# Redesigning a minibinder for RimM

The binder covered a long stretch of the ribosome maturation factor RimM from Chloroflexota, a surface of hydrophobic strands, short helices and loops dotted with acidic side chains. All structures, contacts and binding effects described here were predicted by computation, not measured.

Target sequence: MSDKADLPEPKSTQSSQRGSVESSAEPHFLAVGRISRPHGVQGEVRVELLTDHPERFEWLEAIYVGEQNPRLVPIESVRHHQGVVLLKLAGYPSRTEAELLRGELLQVLEADAVPLAEDEYYLYRLIGVAVYTEDGKHLGRISEILETGANNVFVVEGEERQYLLPDIRDVVKEIDLESGRMTIHPMPGLLD

Starting binder, 93 residues: RRRYRRDDRRRDRRYRPNRELTYEDALDRVEVAAEYLREKGYPFDFDKIMRRIEKAGVKPSPQELIQLLYELQRKNPEEQEEKLDYFLRRLQQ

Folding the sequences together gives this model.
């Protein structure tokens, strides 16, 4: 009655009512952090951030802990300390218990993440996107993304070579995730 | 020592088309690409290249730095040196 009881009767309609988004084979969780180590003796843990929106932790009442079998754990407190997020989870009152959390992945449901802006994309959705030049030449597919904080380089694997594409406006002209295509401007030297 | 991360997990990391390309933004991309290419066996030595640019007394535009990345993706060290020499001479003129 207490937690999710405010929602409409959930069983048969819950999936359908939220199912305006097509069901897919991809996981519905997003990783937002990883617990690196205990902090202090009162059960706090240090979190390595895996999200562009670390402020979201301040609004979360609970978070999923674990990668393969995530379990929902209430958040007792969040604070920022020298660029690191310190998290206190219910059920881990001391350093001894907090040691059990070392290495655990912190996840949210995608539906509970900060909404994407209109021209914003999750990086993981770009993996596998087909890359074309403006004149229609197929270069290959994005196999990985090299990240340096705010900057990225797309690694495109073609049949005979790979291409390293900076994610700048002069290069990346269009992204259409519905068709799974990215259109780029090939600067001189790229196609040699 | 963390110029880039290789993490294919479904993370809450986002891309937006960039606004203006700054010199530092271009350097970051070239440096991370160079590190990746060295792991793949290319002789792309970012620090050496930056020292050559500084010694030549030129300052490439952000776009020219990106162009340099494309021109130096050579596995043959002699070919890479020839491309770098040409690049620097062009900027000195």
């Amino acid at each position: 009655m207490s937690d999710k009881a405010d929602l409409p009767e959930p069983k048969s309609t819950q999936s359908s009512q939220r199912g305006s988004v097509e069901s897919s084979a991809e996981p519905h969780f997003l990783a937002v952090g990883r617990i690196s180590r205990p902090h202090g003796v009162q059960g706090e843990v240090r979190v390595e951030l895996l999200t562009d929106h670390p402020e979201r932790f301040e609004w979360l009442e609970a978070i999923y802990v674990g990668e393969q079998n995530p379990r929902l754990v209430p958040i007792e407190s969040v604070r920022h300390h020298q660029g690191v997020v310190l998290l206190k989870l219910a059920g881990y009152p001391s350093r001894t218990e907090a040691e059990l959390l070392r290495g655990e992945l912190l996840q949210v449901l995608e539906a509970d993440a900060v909404p994407l802006a209109e021209d914003e994309y999750y990086l993981y959705r770009l993996i596998g996107v087909a890359v074309y030049t403006e004149d229609g030449k197929h270069l290959g597919r994005i196999s990985e993304i090299l990240e340096t904080g705010a900057n990225n380089v797309f690694v495109v694997e073609g049949e005979e070579r790979q291409y390293l594409l900076p994610d700048i406006r002069d290069v990346v002209k269009e992204i259409d995730l519905e068709s799974g295509r990215m259109t780029i401007h090939p600067m001189p030297g790229l196609l040699d | 020592r963390r110029r880039y991360r290789r993490d294919d997990r479904r993370r809450d990391r986002r891309y937006r088309p960039n606004r203006e390309l700054t010199y530092e933004d271009a350097l970051d991309r070239v440096e991370v690409a160079a590190e990746y290419l060295r792991e793949k066996g290319y002789p792309f030595d970012f620090d050496k290249i930056m020292r050559r640019i500084e010694k030549a007394g030129v300052k490439p535009s952000p776009q020219e730095l990106i162009q340099l990345l494309y021109e130096l993706q050579r596995k043959n060290p002699e070919e890479q040196e020839e491309k770098l020499d040409y690049f620097l001479r062009r900027l000195q003129q």

The binder met this surface with a short strand, an arginine-rich loop and its first and third helices. Each variant carried substitutions in the best binder so far, called the parent.

Variant 1. D25E+A33E changed two first-helix residues that grazed the target, D25 at N151 and A33 at L146 and L164. Predicted binding was greatly reduced, and the binder could not be placed reliably. A charge beside the target's leucines may have been costly, though neither substitution was tried alone.

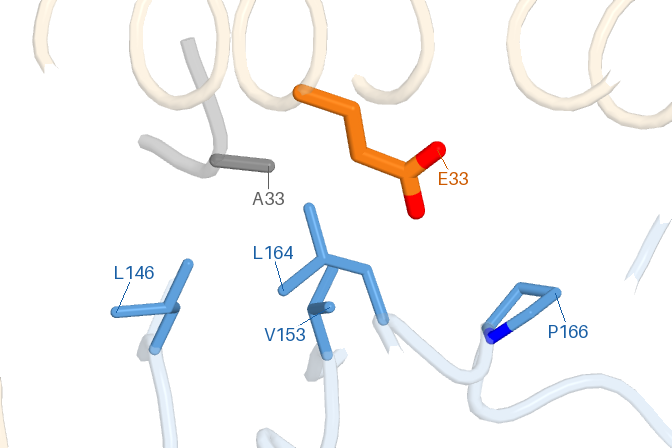
A33E beside target L146, V153, L164 and P166, with the old side chain gray, the new one orange and target residues blue. Here and below, any dashes link polar atoms that lie close in one sampled model; the text goes by what most predictions agree on, which may be fewer bonds.

Variant 2. A33T+Q67R altered the same alanine and a third-helix glutamine that rested on target P188. The pair was computed to be unfavorable. T33 made only glancing contacts and R67 found no lasting partner, so the lost packing may have mattered.

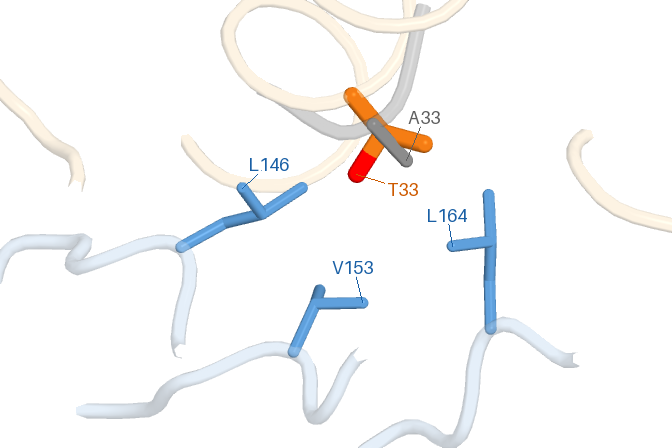
A33T beside target L146, V153 and L164.

Variant 3. A33L+L37V enlarged the alanine and shortened a leucine that lay against target L164. This variant was predicted to bind more weakly. L33 reached target V153 and L164, but perhaps could not make up for V37 losing contact.

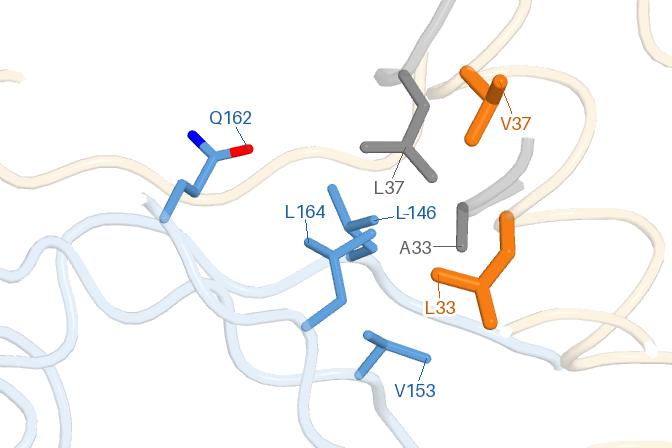
A33L+L37V near target L146, V153, Q162 and L164.

Variant 4. P17R replaced a loop proline that touched target D119. It was predicted to be deleterious. R17 formed hydrogen bonds to the target backbone at D119, V172 and K173, so its contacts did not explain the result. Proline's rigidity may have helped shape the loop.

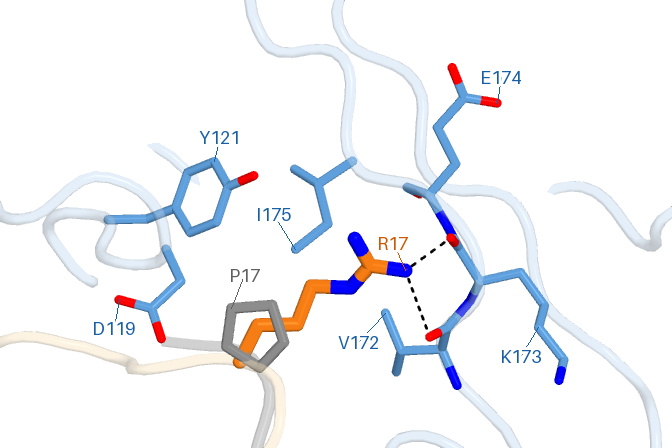
P17R near target D119, Y121, V172 and K173.

Variant 5. In R14K+Y36L, the original arginine paired with target E120, lay against H53, L116 and Y122, and hydrogen-bonded to the V114 and P115 backbone. The tyrosine hydrogen-bonded to target E144 and covered L146, V155 and L164. By the model, the variant was far less likely to bind. No dependable placement emerged, possibly because both shorter side chains gave up polar contacts and packing.

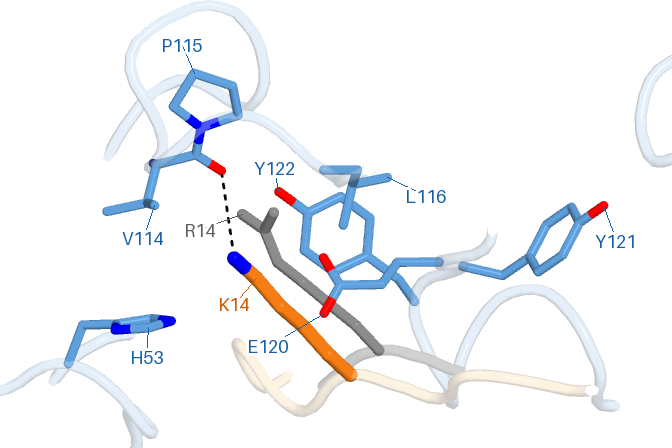
R14K among target H53, V114, L116, E120 and Y122.

Variant 6. R13Y+L37N changed the leucine on target L164 and an arginine that paired with target D52 and hydrogen-bonded to the L49 and T51 backbone. Predicted binding was reduced. Y13 kept its packing but lost those polar links, while N37 only brushed L164. Either loss could have been responsible.

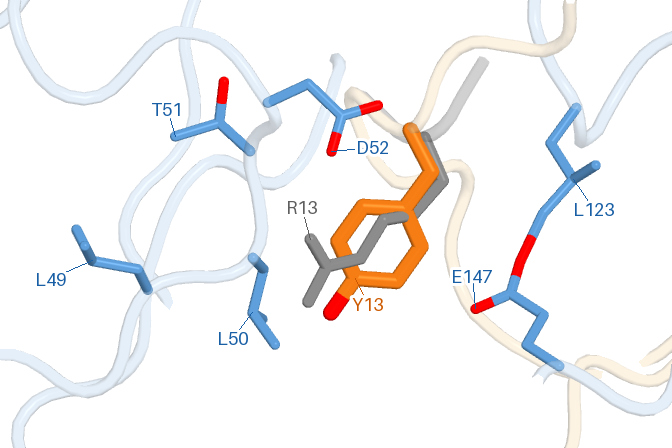
R13Y beside target L49, L50, T51, D52 and L123.

Variant 7. R14Q changed only the arginine paired with target E120. It was computed to be strongly unfavorable, leaving no trustworthy pose. The shorter, neutral glutamine probably could not reproduce arginine's combination of packing, hydrogen bonds and charge.

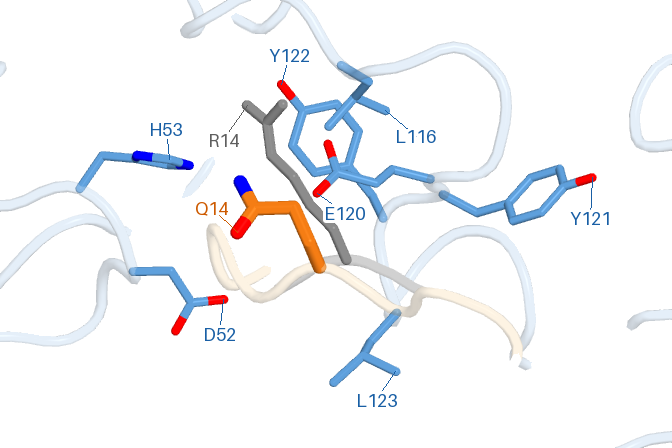
R14Q among target D52, H53, L116, E120 and Y122.

Variant 8. A33M lengthened the alanine near target L146 and L164. Predicted binding was essentially unchanged. M33 settled against target V153 and L164, suggesting that there was room here but little reward for filling it.

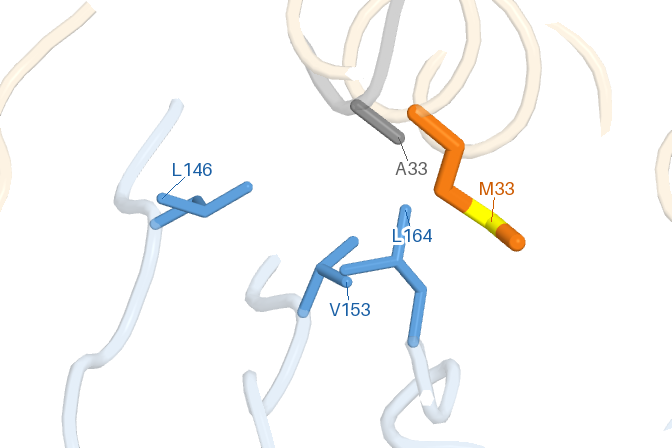
A33M beside target L146, V153 and L164.

Variant 9. Y36E replaced the tyrosine spanning target E144, L146, V155 and L164. The variant was predicted to bind much more weakly, and its position became uncertain. Glutamate likely sacrificed the ring's packing while bringing a negative charge toward target E144.

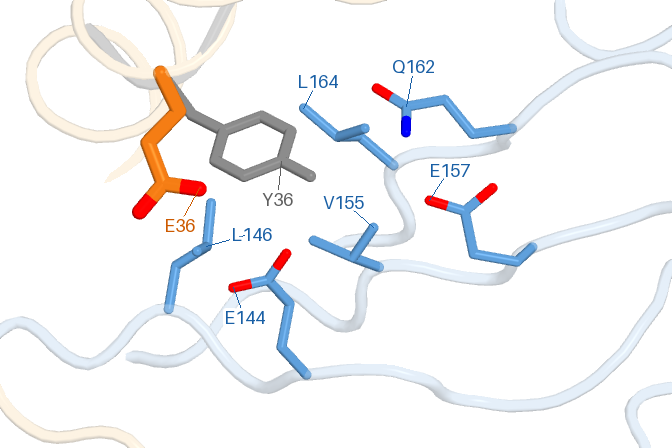
Y36E, laid onto the parent's pose, near target E144, L146, V155 and L164.

Variant 10. R6D reversed the charge of a loop residue salt-bridged to target E144. The substitution was predicted to be about neutral. D6 leaned on target I127 instead, so that salt bridge appeared dispensable. The starting design remained the parent.

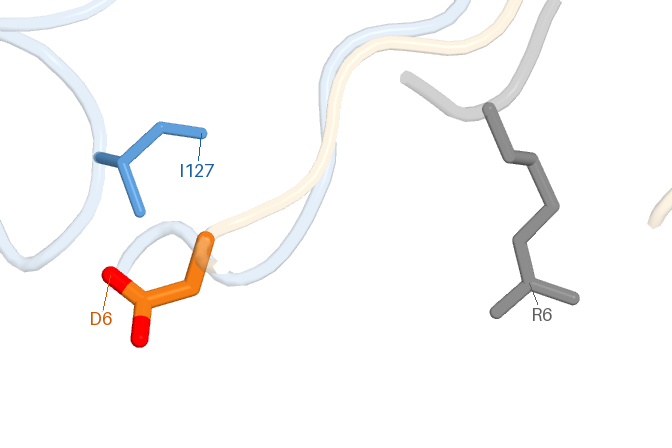
R6D beside target I127, with the parent laid onto the new pose.

Variant 11. R13K+R14M replaced the arginines paired with target D52 and E120. The model rated this variant less likely to bind. K13 kept the D52 salt bridge but lost packing, whereas M14 kept much of its packing but lost the E120 bridge. That retained packing may explain why the setback was smaller than with R14Q.

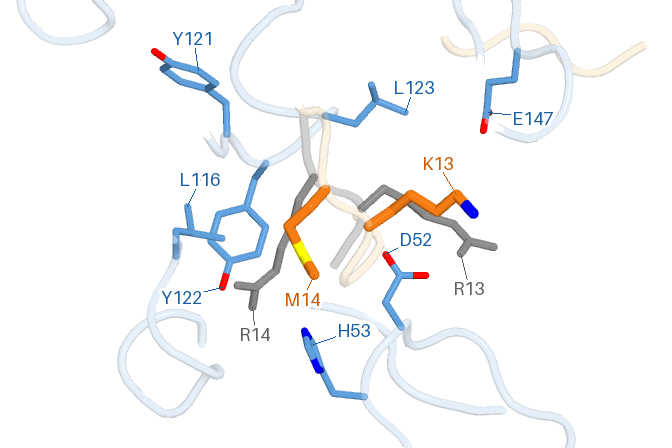
R13K+R14M among target D52, H53, L116, Y122 and L123.

Variant 12. R9E+D12E changed two loop residues. R9 paired with target E67 but sat near the like-charged R34, while D12 touched target L30 and T51 and made backbone bonds to A31 and D52. Predicted binding improved, and this became the parent. E9 formed a salt bridge with target R34 and nestled against A31, L50 and L105. E12 kept the backbone bonds, paired with target R56 and reached V32, A113 and V114. Better charge matching and longer reach may both have contributed.

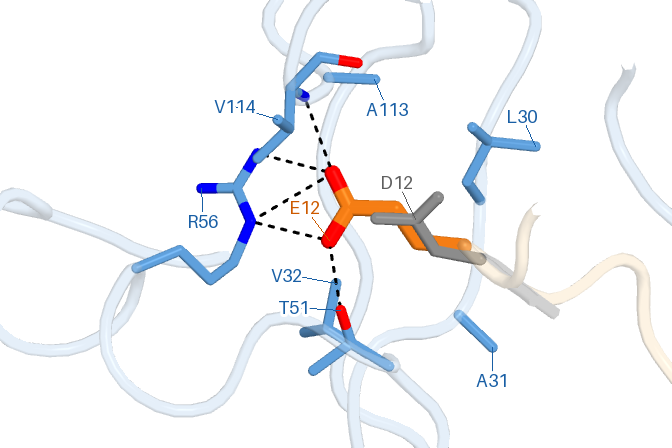
D12E among target L30, V32, T51, R56, A113 and V114.

Variant 13. A33S+R74G altered the alanine near target L146 and L164 and a loop arginine that skimmed target G189 and D192. The pair was predicted to be beneficial and was carried forward. S33 remained in light contact and G74 had no stable partner, which explained little. Elsewhere, binder R19, L69 and Y70 gained contacts with target A150, P166 and V171, respectively, hinting at a small readjustment.

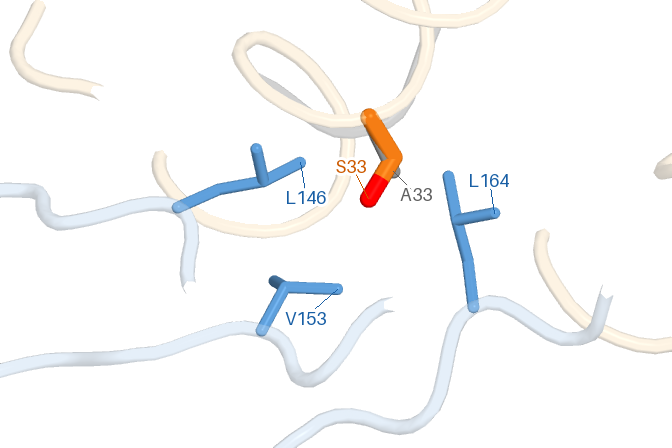
A33S beside target L146, V153 and L164.

Variant 14. E12K+R19K replaced the glutamate paired with target R56 and the arginine touching target A150. The variant was predicted to bind more weakly. The binder shifted, K12 paired with target E120, and K19 lost contact. Repulsion from target R56 may have displaced the loop.

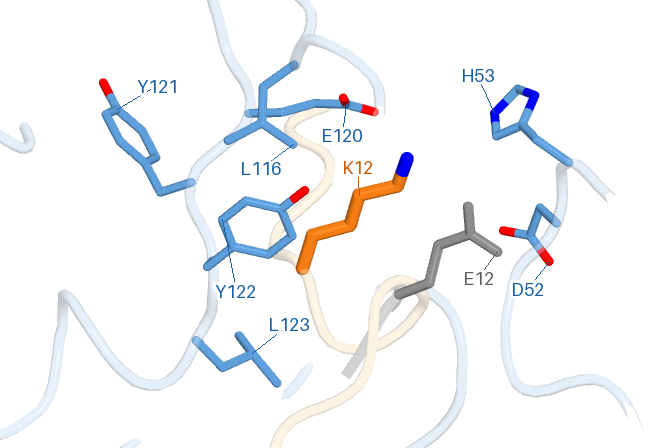
E12K near target L116, E120 and Y122, with the parent laid onto the new pose.

Variant 15. Y70I replaced a third-helix tyrosine lying on target P166, V171, M187 and L190. The variant was predicted to bind more tightly and became the parent. I70 kept the M187 and L190 contacts, and binder I66 and Q67 now also met target M187. The smaller side chain may have let the helix seat more closely.

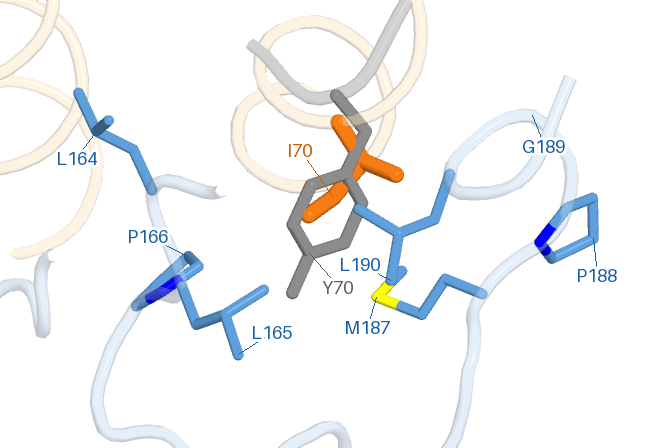
Y70I near target P166, M187, P188 and L190.

Variant 16. Y15L+Y42Q changed two tyrosines. Y15 sat among target L123, L126, F154, D167 and I175, while Y42 only grazed target Q162. The pair was predicted to be highly deleterious. L15 gained target N152 but no longer reached D167 or I175, and Q42 made no lasting contact. A poorly filled pocket was a plausible cause, though Y15L was not tried alone.

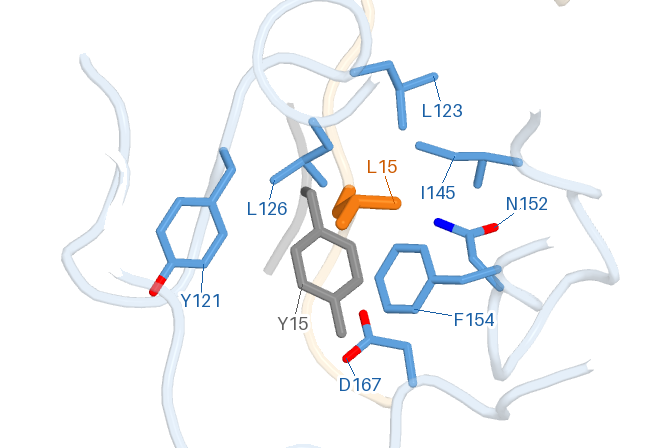
Y15L among target L123, L126, N152, F154 and D167.

Variant 17. R3N+E9D changed a strand arginine that paired with target E144 and touched L146, along with the glutamate paired with target R34. Predicted binding was reduced. N3 merely brushed target E147. D9 kept its salt bridge but lost its packing and lay near the acidic target E67. Either shorter side chain might have accounted for the decline.

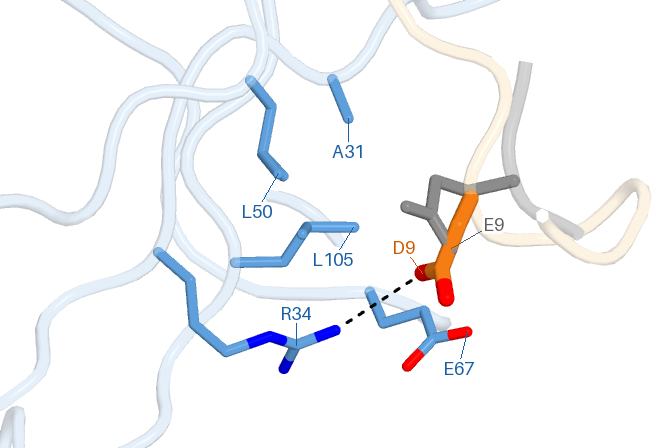
E9D among target A31, R34, L50, E67 and L105.

The best design was variant 15, which carried R9E+D12E+A33S+Y70I+R74G. Its interface was predicted with confidence, and by the model it was far more likely to bind than the starting design.

Final binder: RRRYRRDDERRERRYRPNRELTYEDALDRVEVSAEYLREKGYPFDFDKIMRRIEKAGVKPSPQELIQLLIELQGKNPEEQEEKLDYFLRRLQQ

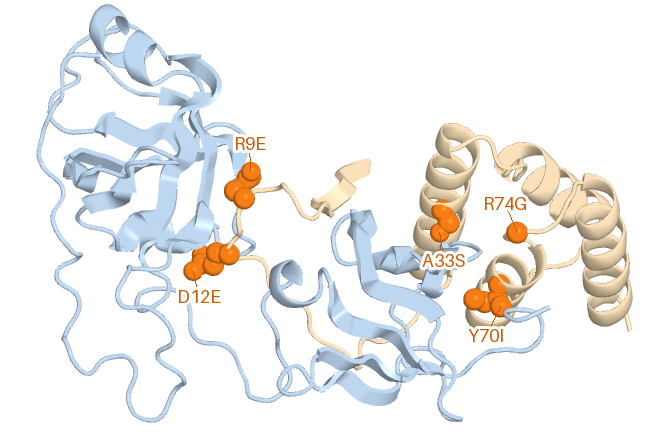
The final complex, with the target pale blue, the binder pale orange and side chains that differ from the start as orange spheres.

The predictions favored a binder loop that matched the target's local charges and also packed against it. That meant glutamates at binder positions 9 and 12, facing target R34 and R56, arginines at 13 and 14 among the target's acidic residues, tyrosine at 15 in a largely hydrophobic pocket, and proline at 17. On the helices, they favored tyrosine at 36, leucine at 37 against target L164, and a compact hydrophobic side chain at 70 against target M187 and L190. Single substitutions supported the choices at 14, 17, 36 and 70, while the others rested on pairs.

Binder positions 6 and 33 tolerated some change. The predictions argued against glutamine at 14 and an acid at 36 and, less directly, against an acid at 33, a positive charge at 12 or shorter side chains at 9, 15 and 37.